The surface covered by the nanobody lay across helices and loops of a colicin D immunity protein domain-containing protein from unclassified Chloroflexota. Aromatic and aliphatic side chains were mixed there with many acidic groups and a few basic ones.

The target sequence was: MRPDDPRFATFPRETGPAQLRWFILQTAKGVLSIQEFLADFRSLHEAIERAGAPEYASPQEAKAIWDVLWAVEFCSPDISKEENPEDWYIPEEVLTIVRRSAEKLER

The starting nanobody was: QVQLQESGGGLVQAGGSLRLSCAASGNISRRDVLGWYRQAPGKEREFVAGILRGMPQYADSVKGRFTISRDNAKNTVYLQMNSLKPEDTAVYYCAAETILDGEDYWGQGTQVTVSS

The two are predicted to dock like this:
């Protein structure tokens, strides 16, 4: 969380899935870079998990967020160093998945 | 552009075992999700088992009796079904999710019939 960053003025203050939704939407818009997203998204999800089971607004929201969590889990910043590069997403592919999930979330 | 072929279904008596296989071919990789669903006559298709974040996930009705595994080299997923009950009677479907493309693919299904 970056309290002095004006991009975070609308970041939801209550711990929960709305924070994950916000990160996805701002990254899809280009307000956050994919590198900033990848640096923070997993730890944000872990913090929400520690606070209690997340209560998603709908099955559609849950699916859209889980697709991104999956993509982040299997993202490699440098696939040339991976034993099996085809098993990994690159950051650009994760951004594509983020944008698709953002479209589903705004439905 | 992804083809799924289920096999291993059949008729078995209660308490018996079956092993289902799903071979995935086409434009699919180890980072894609493979899982199993089933549909009994007159019921909606329901989730049975899947692999999420490298971890098996199971419907409550099959936990402890069914085991999912994946052979990434063959792009094949298996469902070992033990202690089968008549309530497990259904058509079992393999499903693949290619998250990057946003597409879901389904096999034609394999019948599992458990006699009492």
């Amino acid at each position: 969380m970056r309290p002095d960053d004006p991009r975070f003025a609308t970041f939801p203050r209550e711990t929960g899935p709305a924070q994950l939704r916000w990160f996805i939407l701002q990254t899809a818009k280009g307000v956050l870079s994919i590198q900033e997203f990848l640096a923070d998204f997993r730890s944000l999800h872990e913090a929400i998990e520690r606070a209690g089971a997340p209560e998603y607004a709908s099955p559609q929201e849950a699916k859209a967020i889980w697709d991104v969590l999956w993509a982040v889990e299997f993202c490699s910043p440098d696939i040339s160093k991976e034993e099996n590069p085809e098993d990994w997403y690159i950051p650009e592919e994760v951004l594509t998945i983020v944008r698709r999930s953002a479209e589903k979330l705004e439905r | 552009q992804v083809q799924l072929q289920e096999s291993g279904g059949g008729l078995v008596q209660a308490g018996g075992s079956l092993r289902l296989s799903c071979a995935a071919s086409g434009n699919i990789s180890r980072r894609d999700v493979l899982g199993w669903y089933r549909q009994a006559p007159g019921k909606e298709r329901e989730f049975v088992a899947g692999i999420l974040r490298g971890m098996p996930q199971y419907a409550d009705s099959v936990k402890g009796r069914f085991t999912i595994s994946r052979d990434n080299a063959k792009n094949t997923v298996y469902l070992q079904m033990n202690s089968l009950k008549p309530e497990d009677t259904a058509v079992y479907y393999c499903a693949a999710e290619t998250i990057l493309d946003g597409e879901d693919y389904w096999g034609q299904g394999t019948q599992v019939t458990v006699s009492s």

On the target, a helical stretch displayed Lys63, Trp66, Asp67, Leu69, Trp70, Glu73 and Phe74. Glu86 and Asp87 led into a loop bearing Trp88 and Tyr89, and a further helix carried Glu93, Thr96, Ile97 and Arg100. Residues are numbered sequentially along each chain, without an antibody scheme. Every verdict on binding, like every structure, came from computation and not from measurement. All substitutions were made in the nanobody, and each mutant was compared with its parent, the best design up to that point.

Leu52His + Ile99Asp + Leu100Phe was predicted to bind more weakly than the starting design. It put a polar ring in CDR2, and a negative charge beside a larger hydrophobic group in CDR3. Neither nanobody could be placed reliably on the target, so contacts could not explain the difference. The starting design remained the parent.

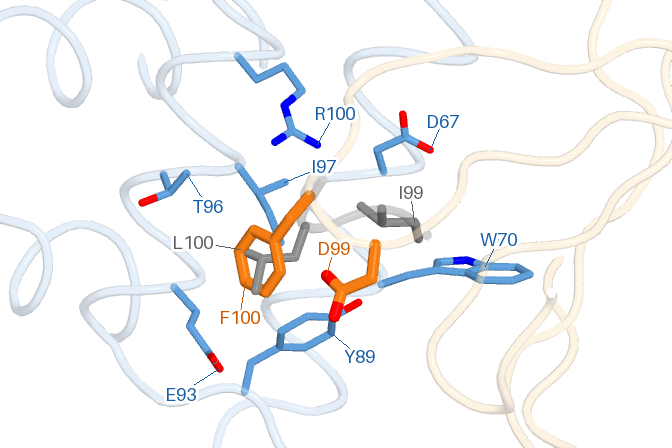
Leu100Phe and Ile99Asp are shown with old side chains in gray and new ones in orange, near target residues in blue, including Asp67, Tyr89, Ile97 and Arg100. In every panel, a dashed line is a polar contact in that particular model; the text goes by what most predictions agree on, which may be fewer bonds.

Val33Gln + Met55Phe improved predicted binding and became the parent. The model now settled on a definite arrangement. In CDR1, Gln33 lay against target Trp66 and Trp70 and hydrogen-bonded to Asp67, while in CDR2, Phe55 rested on target His45, Glu46 and Glu49. An amide can donate a hydrogen bond where valine cannot, and a phenyl ring offers a broader, stiffer surface than methionine. Either could have helped, but their effects were not separated.

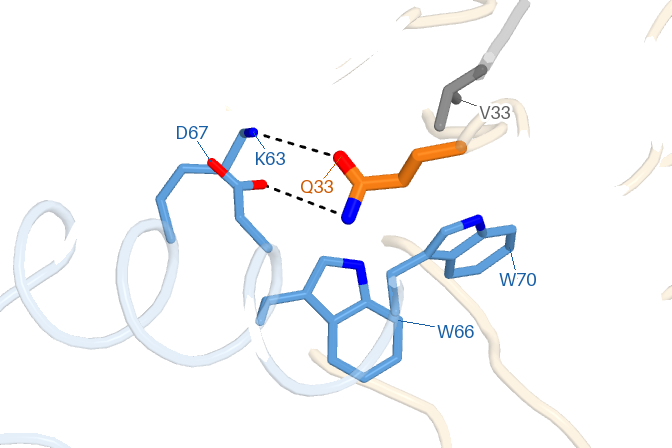
Val33Gln is shown with target Lys63, Trp66, Asp67 and Trp70.

Arg53Asn, in CDR2, left predicted binding essentially unchanged and was not kept. The arginine had formed salt bridges with target Glu46 and Glu73, but had also pressed against the like-charged Arg42. Asparagine only grazed target Trp70, Glu73 and Phe74, and the nanobody's Leu52 lost contact with target Leu69. Relief from repulsion may have offset the lost attractions.

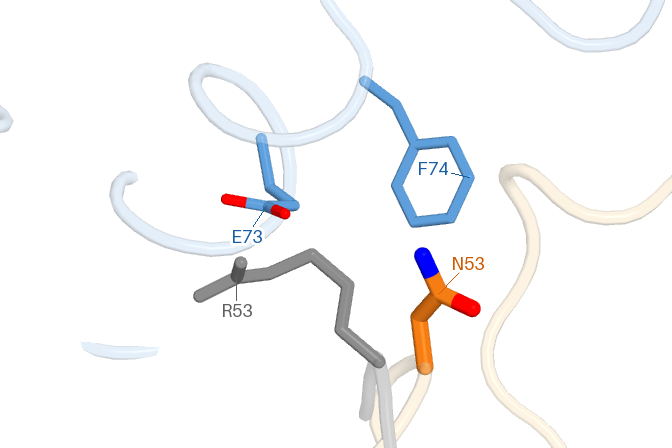
Arg53Asn is shown near target Glu73 and Phe74, with the parent overlaid on the mutant's pose.

The CDR3 mutant Ile99Gln was predicted to bind more tightly and was carried forward. Isoleucine had touched target Asp67, Trp70 and Ile97. Glutamine stayed against Asp67 and Ile97, exchanged Trp70 for Tyr89, and hydrogen-bonded to the backbone of Asp67, while its own backbone bonded to target Arg100. The site apparently suited a side chain that could both fill space and reach a polar partner.

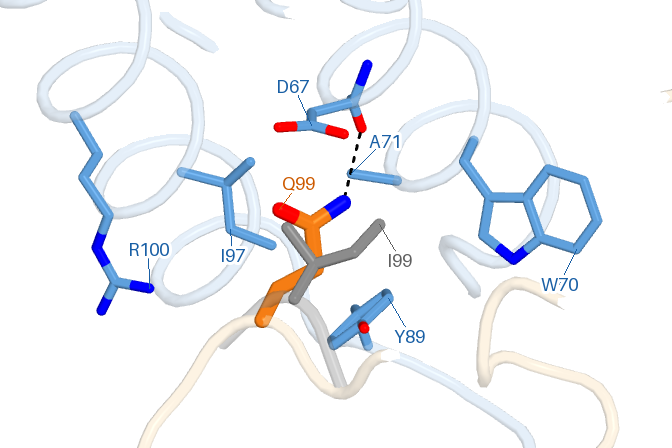
Ile99Gln is shown among target Asp67, Trp70, Tyr89, Ile97 and Arg100.

With Leu34Phe + Gly50Tyr + Phe55Leu, predicted binding was greatly reduced, and the parent stood. Position 34 in CDR1 lost its faint contact with target Trp70, whereas Tyr50 in CDR2 met target Lys63 and Trp70 where glycine had only skimmed Trp66. Residue 55 left target His45, Glu46 and Glu49 for Trp70. The nanobody moved, gaining some contacts but losing those of its Leu52 with target Trp66 and Leu69, and the backbone bond from its Arg30 to target Asp87. Added bulk may have forced a poorer fit, although no single substitution could be blamed.

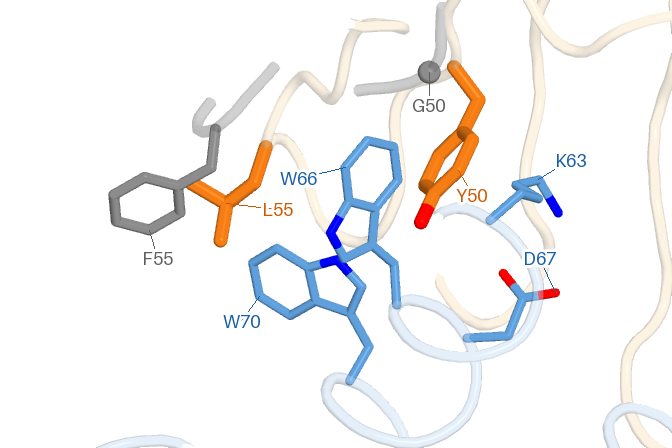
Phe55Leu and Gly50Tyr are shown near target Lys63, Trp66 and Trp70, with the parent overlaid on the mutant's pose.

Arg30Tyr, in CDR1, was predicted to impair binding severely and was set aside. Arginine had lain against target Phe74 and Asp87. Tyrosine kept the Asp87 contact and the backbone hydrogen bond to it, but lost Phe74. As the nanobody shifted, its Ser29 lost a bond to target Asp87 and its Arg31 left target Phe74 and Trp88, losses that new CDR2 contacts evidently did not repay. A flexible, positive side chain probably suited this acidic patch better than a neutral ring.

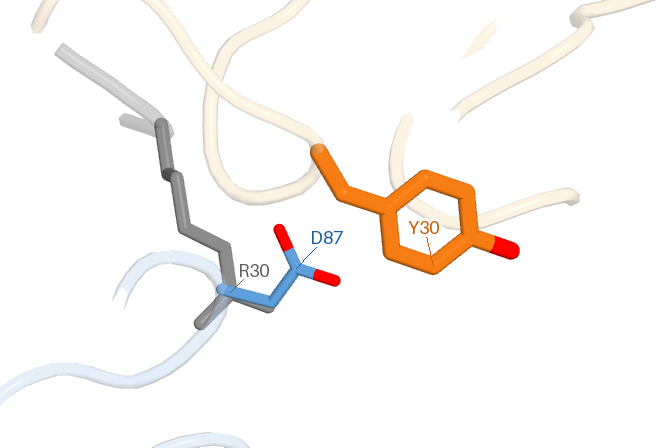
Arg30Tyr is shown beside target Asp87, with the parent overlaid on the mutant's pose.

Leu52Val + Phe55Glu + Leu100Asp was predicted to bind far more weakly and was discarded. No dependable arrangement emerged, leaving only the parent's contacts as a guide. There, Leu52 had nestled among target Trp66, Leu69, Trp70 and Glu73, and Leu100 against target Tyr89, Glu93, Thr96 and Ile97. The substitutions removed hydrophobic surface and put carboxylates at positions that had faced target Glu46, Glu49 and Glu93, so poorer packing and repulsion were both plausible causes.

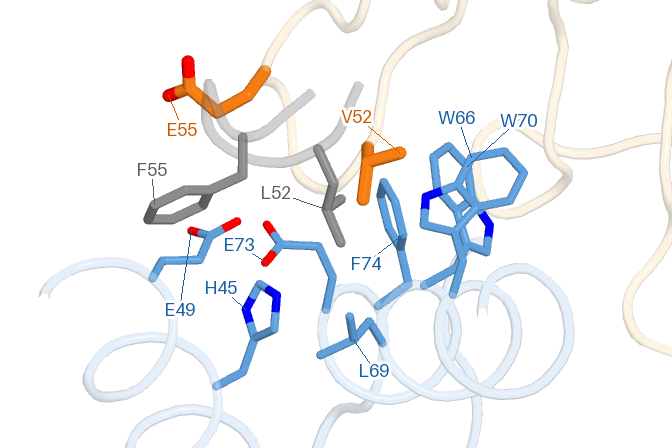
Leu52Val and Phe55Glu are shown with target residues including His45, Glu49, Trp66, Trp70 and Glu73.

Gln33Tyr + Leu52Lys + Phe55Tyr sharply reduced predicted binding, and the parent was retained. This mutant also lacked a trustworthy placement. It replaced the amide that had bonded to target Asp67 with a large ring, added a hydroxyl at position 55, and put a charge where Leu52 had met the target's tryptophans. Burying lysine is costly, but that was only one of the possible explanations.

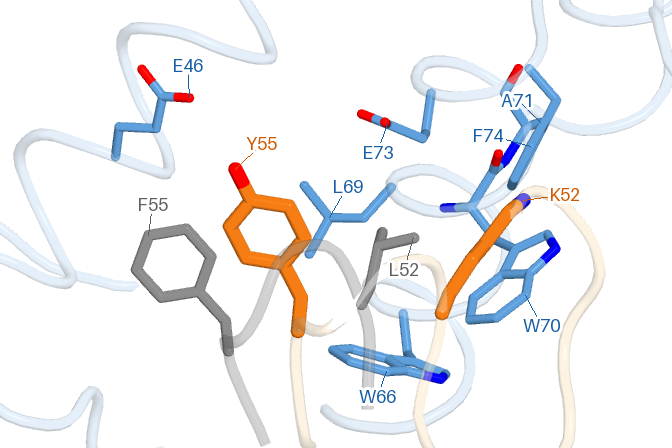
Leu52Lys and Phe55Tyr are shown near target Glu46, Trp66, Leu69 and Trp70, with the mutant overlaid on the parent's pose.

The CDR1 substitution Arg31Ser was predicted to weaken binding greatly and was not adopted. Arginine had stretched along target Phe74, Asp87, Trp88 and Tyr89 and hydrogen-bonded to the backbone of Trp88. Serine preserved the bond from its own backbone to target Trp70 and still touched Phe74 and Tyr89, but no longer reached Asp87 or Trp88. The loss suggested that the length and positive, hydrogen-bonding tip of arginine mattered at this loop.

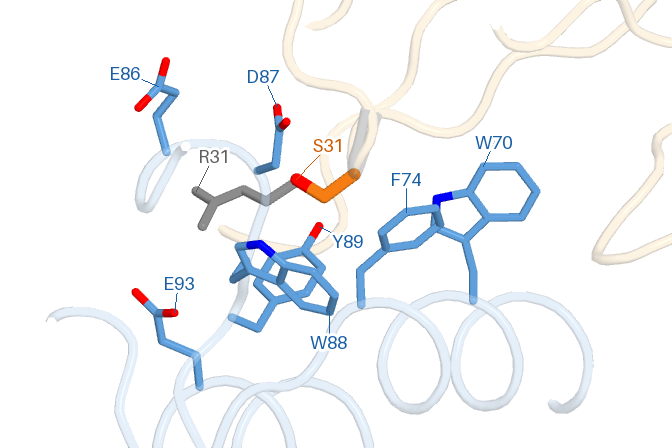
Arg31Ser is shown with target residues including Trp70, Phe74, Asp87, Trp88 and Tyr89.

For Arg31Met + Gln99Asn, predicted binding was far weaker, so the parent stayed. The model could not position this mutant with confidence. Methionine kept much of arginine's length but could not donate the bond to target Trp88, and asparagine held its amide one carbon short of where glutamine had reached target Asp67. Either deficit could have contributed.

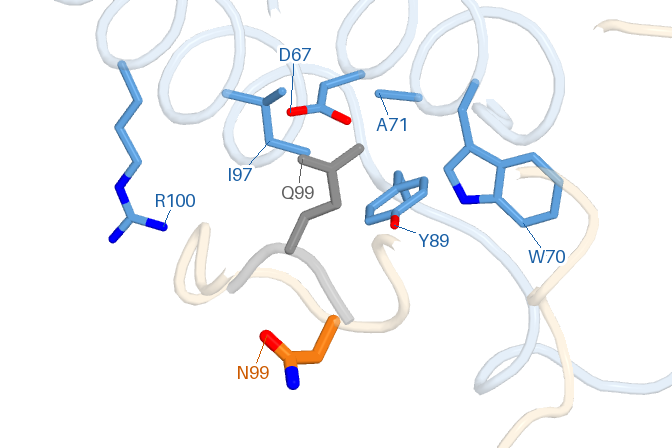
Gln99Asn is shown among target Asp67, Trp70, Tyr89, Ile97 and Arg100.

Leu52Arg alone was predicted to impair binding greatly and was dropped. This single change was enough to leave the complex without a reliable arrangement. Although target Glu73 offered a possible partner for arginine, leucine's other neighbors had been the hydrophobic Trp66, Leu69 and Trp70. A need for a well-fitting nonpolar side chain would agree with the earlier mutants carrying histidine, lysine or the shorter valine here.

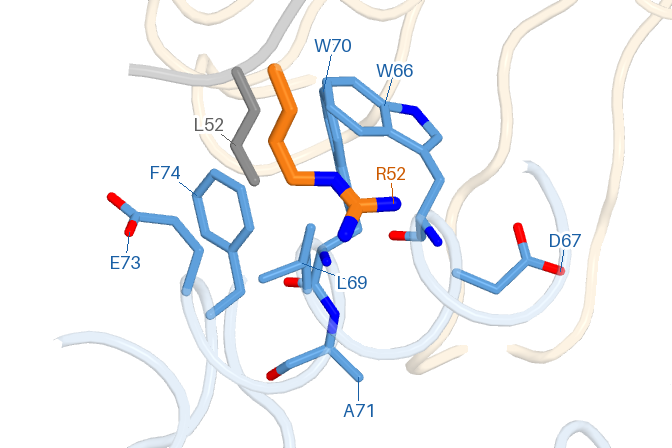
Leu52Arg is shown near target Trp66, Leu69, Trp70 and Glu73, with the mutant overlaid on the parent's pose.

Asp32Phe, in CDR1, made no clear difference to predicted binding and was not carried forward. Both side chains merely brushed target Trp70, so the ring found no substantial new packing. Hydrogen bonds from the nanobody's Ser29 to target Asp87 and from its Gln99 to target Asp67 disappeared without evident cost, a caution against treating any one modelled bond as decisive.

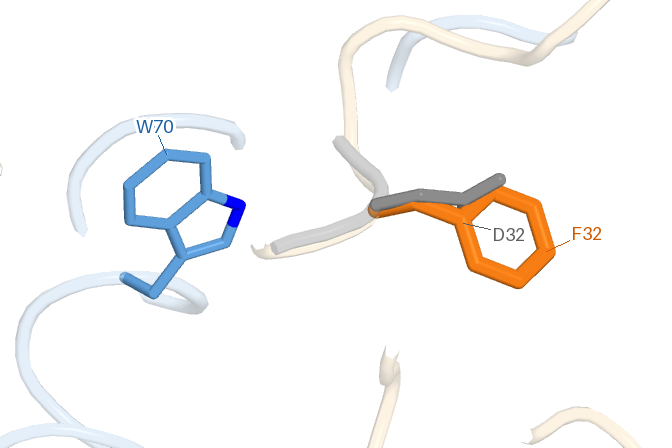
Asp32Phe is shown beside target Trp70.

Asp32Glu + Leu100Thr was predicted to bind more weakly, and the parent was kept. Position 32 still made only glancing contact with target Trp70. Thr100 held on to target Tyr89 and formed a backbone hydrogen bond to target Arg100, but gave up leucine's contacts with Glu93, Thr96 and Ile97. The bond from Gln99 to target Asp67 was also lost. Since position 32 had tolerated a larger change, the smaller side chain at 100 was the likelier cause, though it was not tested alone.

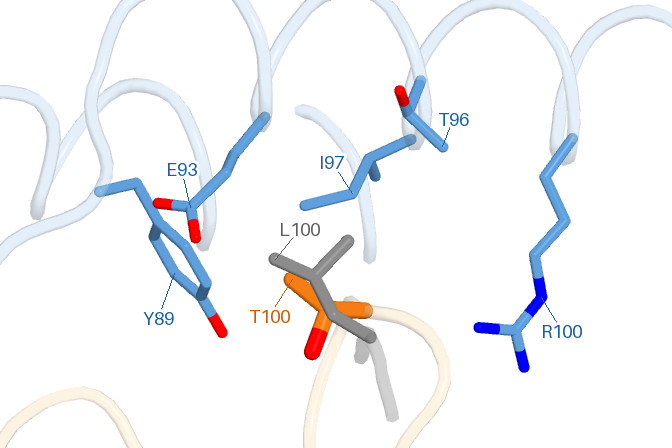
Leu100Thr is shown with target Tyr89, Glu93, Thr96, Ile97 and Arg100.

Arg30His + Arg31His brought a large reduction in predicted binding and was rejected. Both histidines hydrogen-bonded to the backbone of target Glu86, and His30 also bonded to Asp87. However, both positions lost target Phe74, and position 31 lost its bonds to target Trp70 and Trp88. The nanobody slid, bringing its Arg53 to target Phe74 and Asp87 and drawing its Leu52 off target Trp66. Shorter and mostly uncharged, histidine seemed a poor substitute for arginine here despite the new bonds.

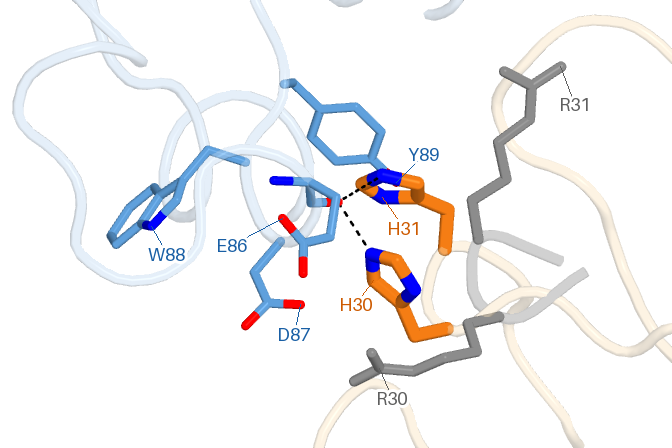
Arg30His and Arg31His are shown near target Glu86, Asp87, Trp88 and Tyr89, with the parent overlaid on the mutant's pose.

Arg31Ser + Leu34Ala was predicted to bind much more weakly and did not replace the parent. No convincing complex was obtained. The mutant lacked both the arginine that had reached target Asp87 and Trp88 and the leucine that had lightly touched target Trp70. Arg31Ser had already been damaging by itself, so the part played by the alanine remained unknown.

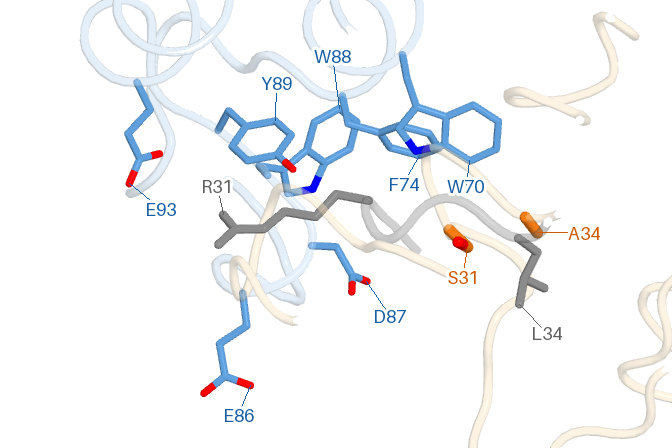
Arg31Ser and Leu34Ala are shown near target Trp70, Phe74, Asp87, Trp88 and Tyr89, with the mutant overlaid on the parent's pose.

Gln57Gly, in CDR2, was predicted to improve binding and gave the new parent. Glutamine had bonded to the backbone of target Ala62 and leaned on Trp66, whereas glycine scarcely reached Trp66 and Trp70. The nanobody repositioned: Arg30 gained a salt bridge with target Asp87, the Arg31 backbone bonded to target Tyr89, and Gln33 bonded to target Lys63. In exchange, Ser29 and the Arg30 backbone lost their bonds to the target's Glu86–Asp87 patch. Removing the side chain may have provided the room or flexibility for a better overall fit.

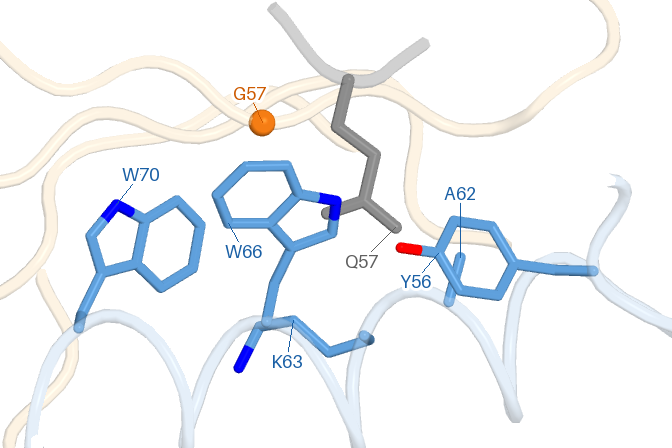
Gln57Gly is shown with target Tyr56, Ala62, Lys63, Trp66 and Trp70.

Gln33Val + Gly54Asp + Thr98Ser was predicted to bind more tightly and was kept. Valine, the original residue at position 33, stayed against target Trp70 but gave up the bond to target Lys63. Asp54 in CDR2 just reached target Phe74, where glycine had made no lasting contact, and position 98 in CDR3 had no persistent partner before or after. Elsewhere, the nanobody's Arg53 met target Asp87, and its Gln99 regained target Tyr89 and the bond to the Asp67 backbone. The benefit may therefore have been indirect, and could not be assigned to one substitution.

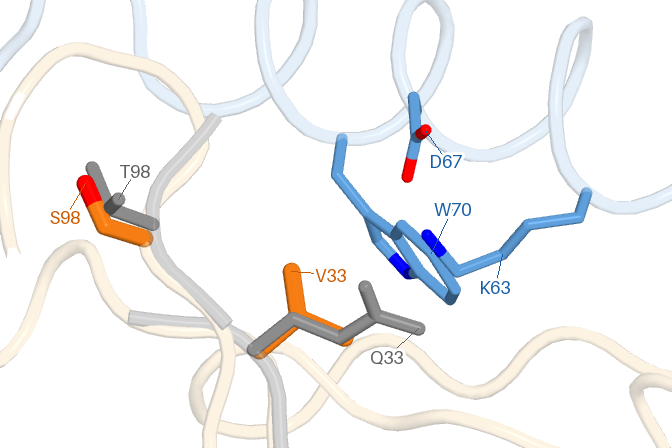
Gln33Val and Thr98Ser are shown with target Lys63, Asp67 and Trp70.

This last mutant was the best design overall and was predicted to bind far more tightly than the starting nanobody, from which it differed by Gly54Asp + Met55Phe + Gln57Gly + Thr98Ser + Ile99Gln.

Its sequence was: QVQLQESGGGLVQAGGSLRLSCAASGNISRRDVLGWYRQAPGKEREFVAGILRDFPGYADSVKGRFTISRDNAKNTVYLQMNSLKPEDTAVYYCAAESQLDGEDYWGQGTQVTVSS

In the confidently modelled complex, the nanobody's Leu52 lay on target Trp70 and Phe74, and its Phe55 now spanned target Trp66, Leu69, Trp70, Glu73 and Phe74. Salt bridges joined the nanobody's Arg30, Arg31, Glu97 and Asp101 to target Asp87, Glu93, Lys63 and Arg100, respectively. The framework also took part, with Phe47 against target Ala62, Lys63 and Trp70, and Tyr37 bonded to target Lys63.

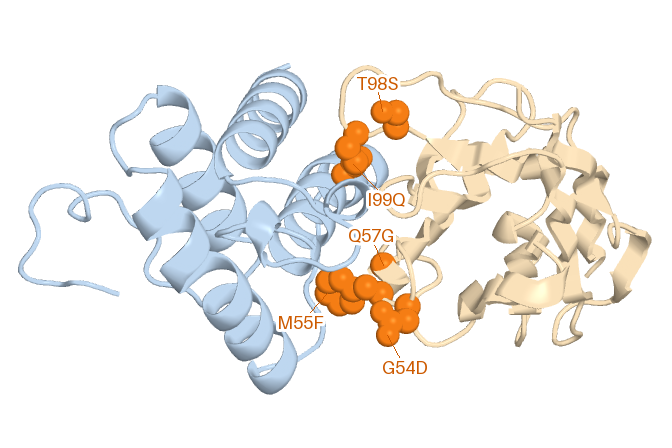
The final complex is shown with the target in pale blue, the nanobody in pale orange and the side chains that differ from the start as orange spheres.

Taken together, the predictions favored a nanobody that covered the aromatic surface around target Trp70 with nonpolar side chains, leucine at 52 and phenylalanine at 55, and met the acidic region around target Asp87 with arginines at 30 and 31. They also favored a glutamine's reach and amide at 99, a leucine-sized hydrophobic group at 100, and glycine at 57. Nanobody positions 32 and 53 appeared more forgiving. The clearest things to avoid were a positive charge at 52 and shorter or neutral replacements for the CDR1 arginines. Evidence from combined substitutions also argued, less directly, against bulky rings at 34 and 50 and carboxylates at 55, 99 and 100.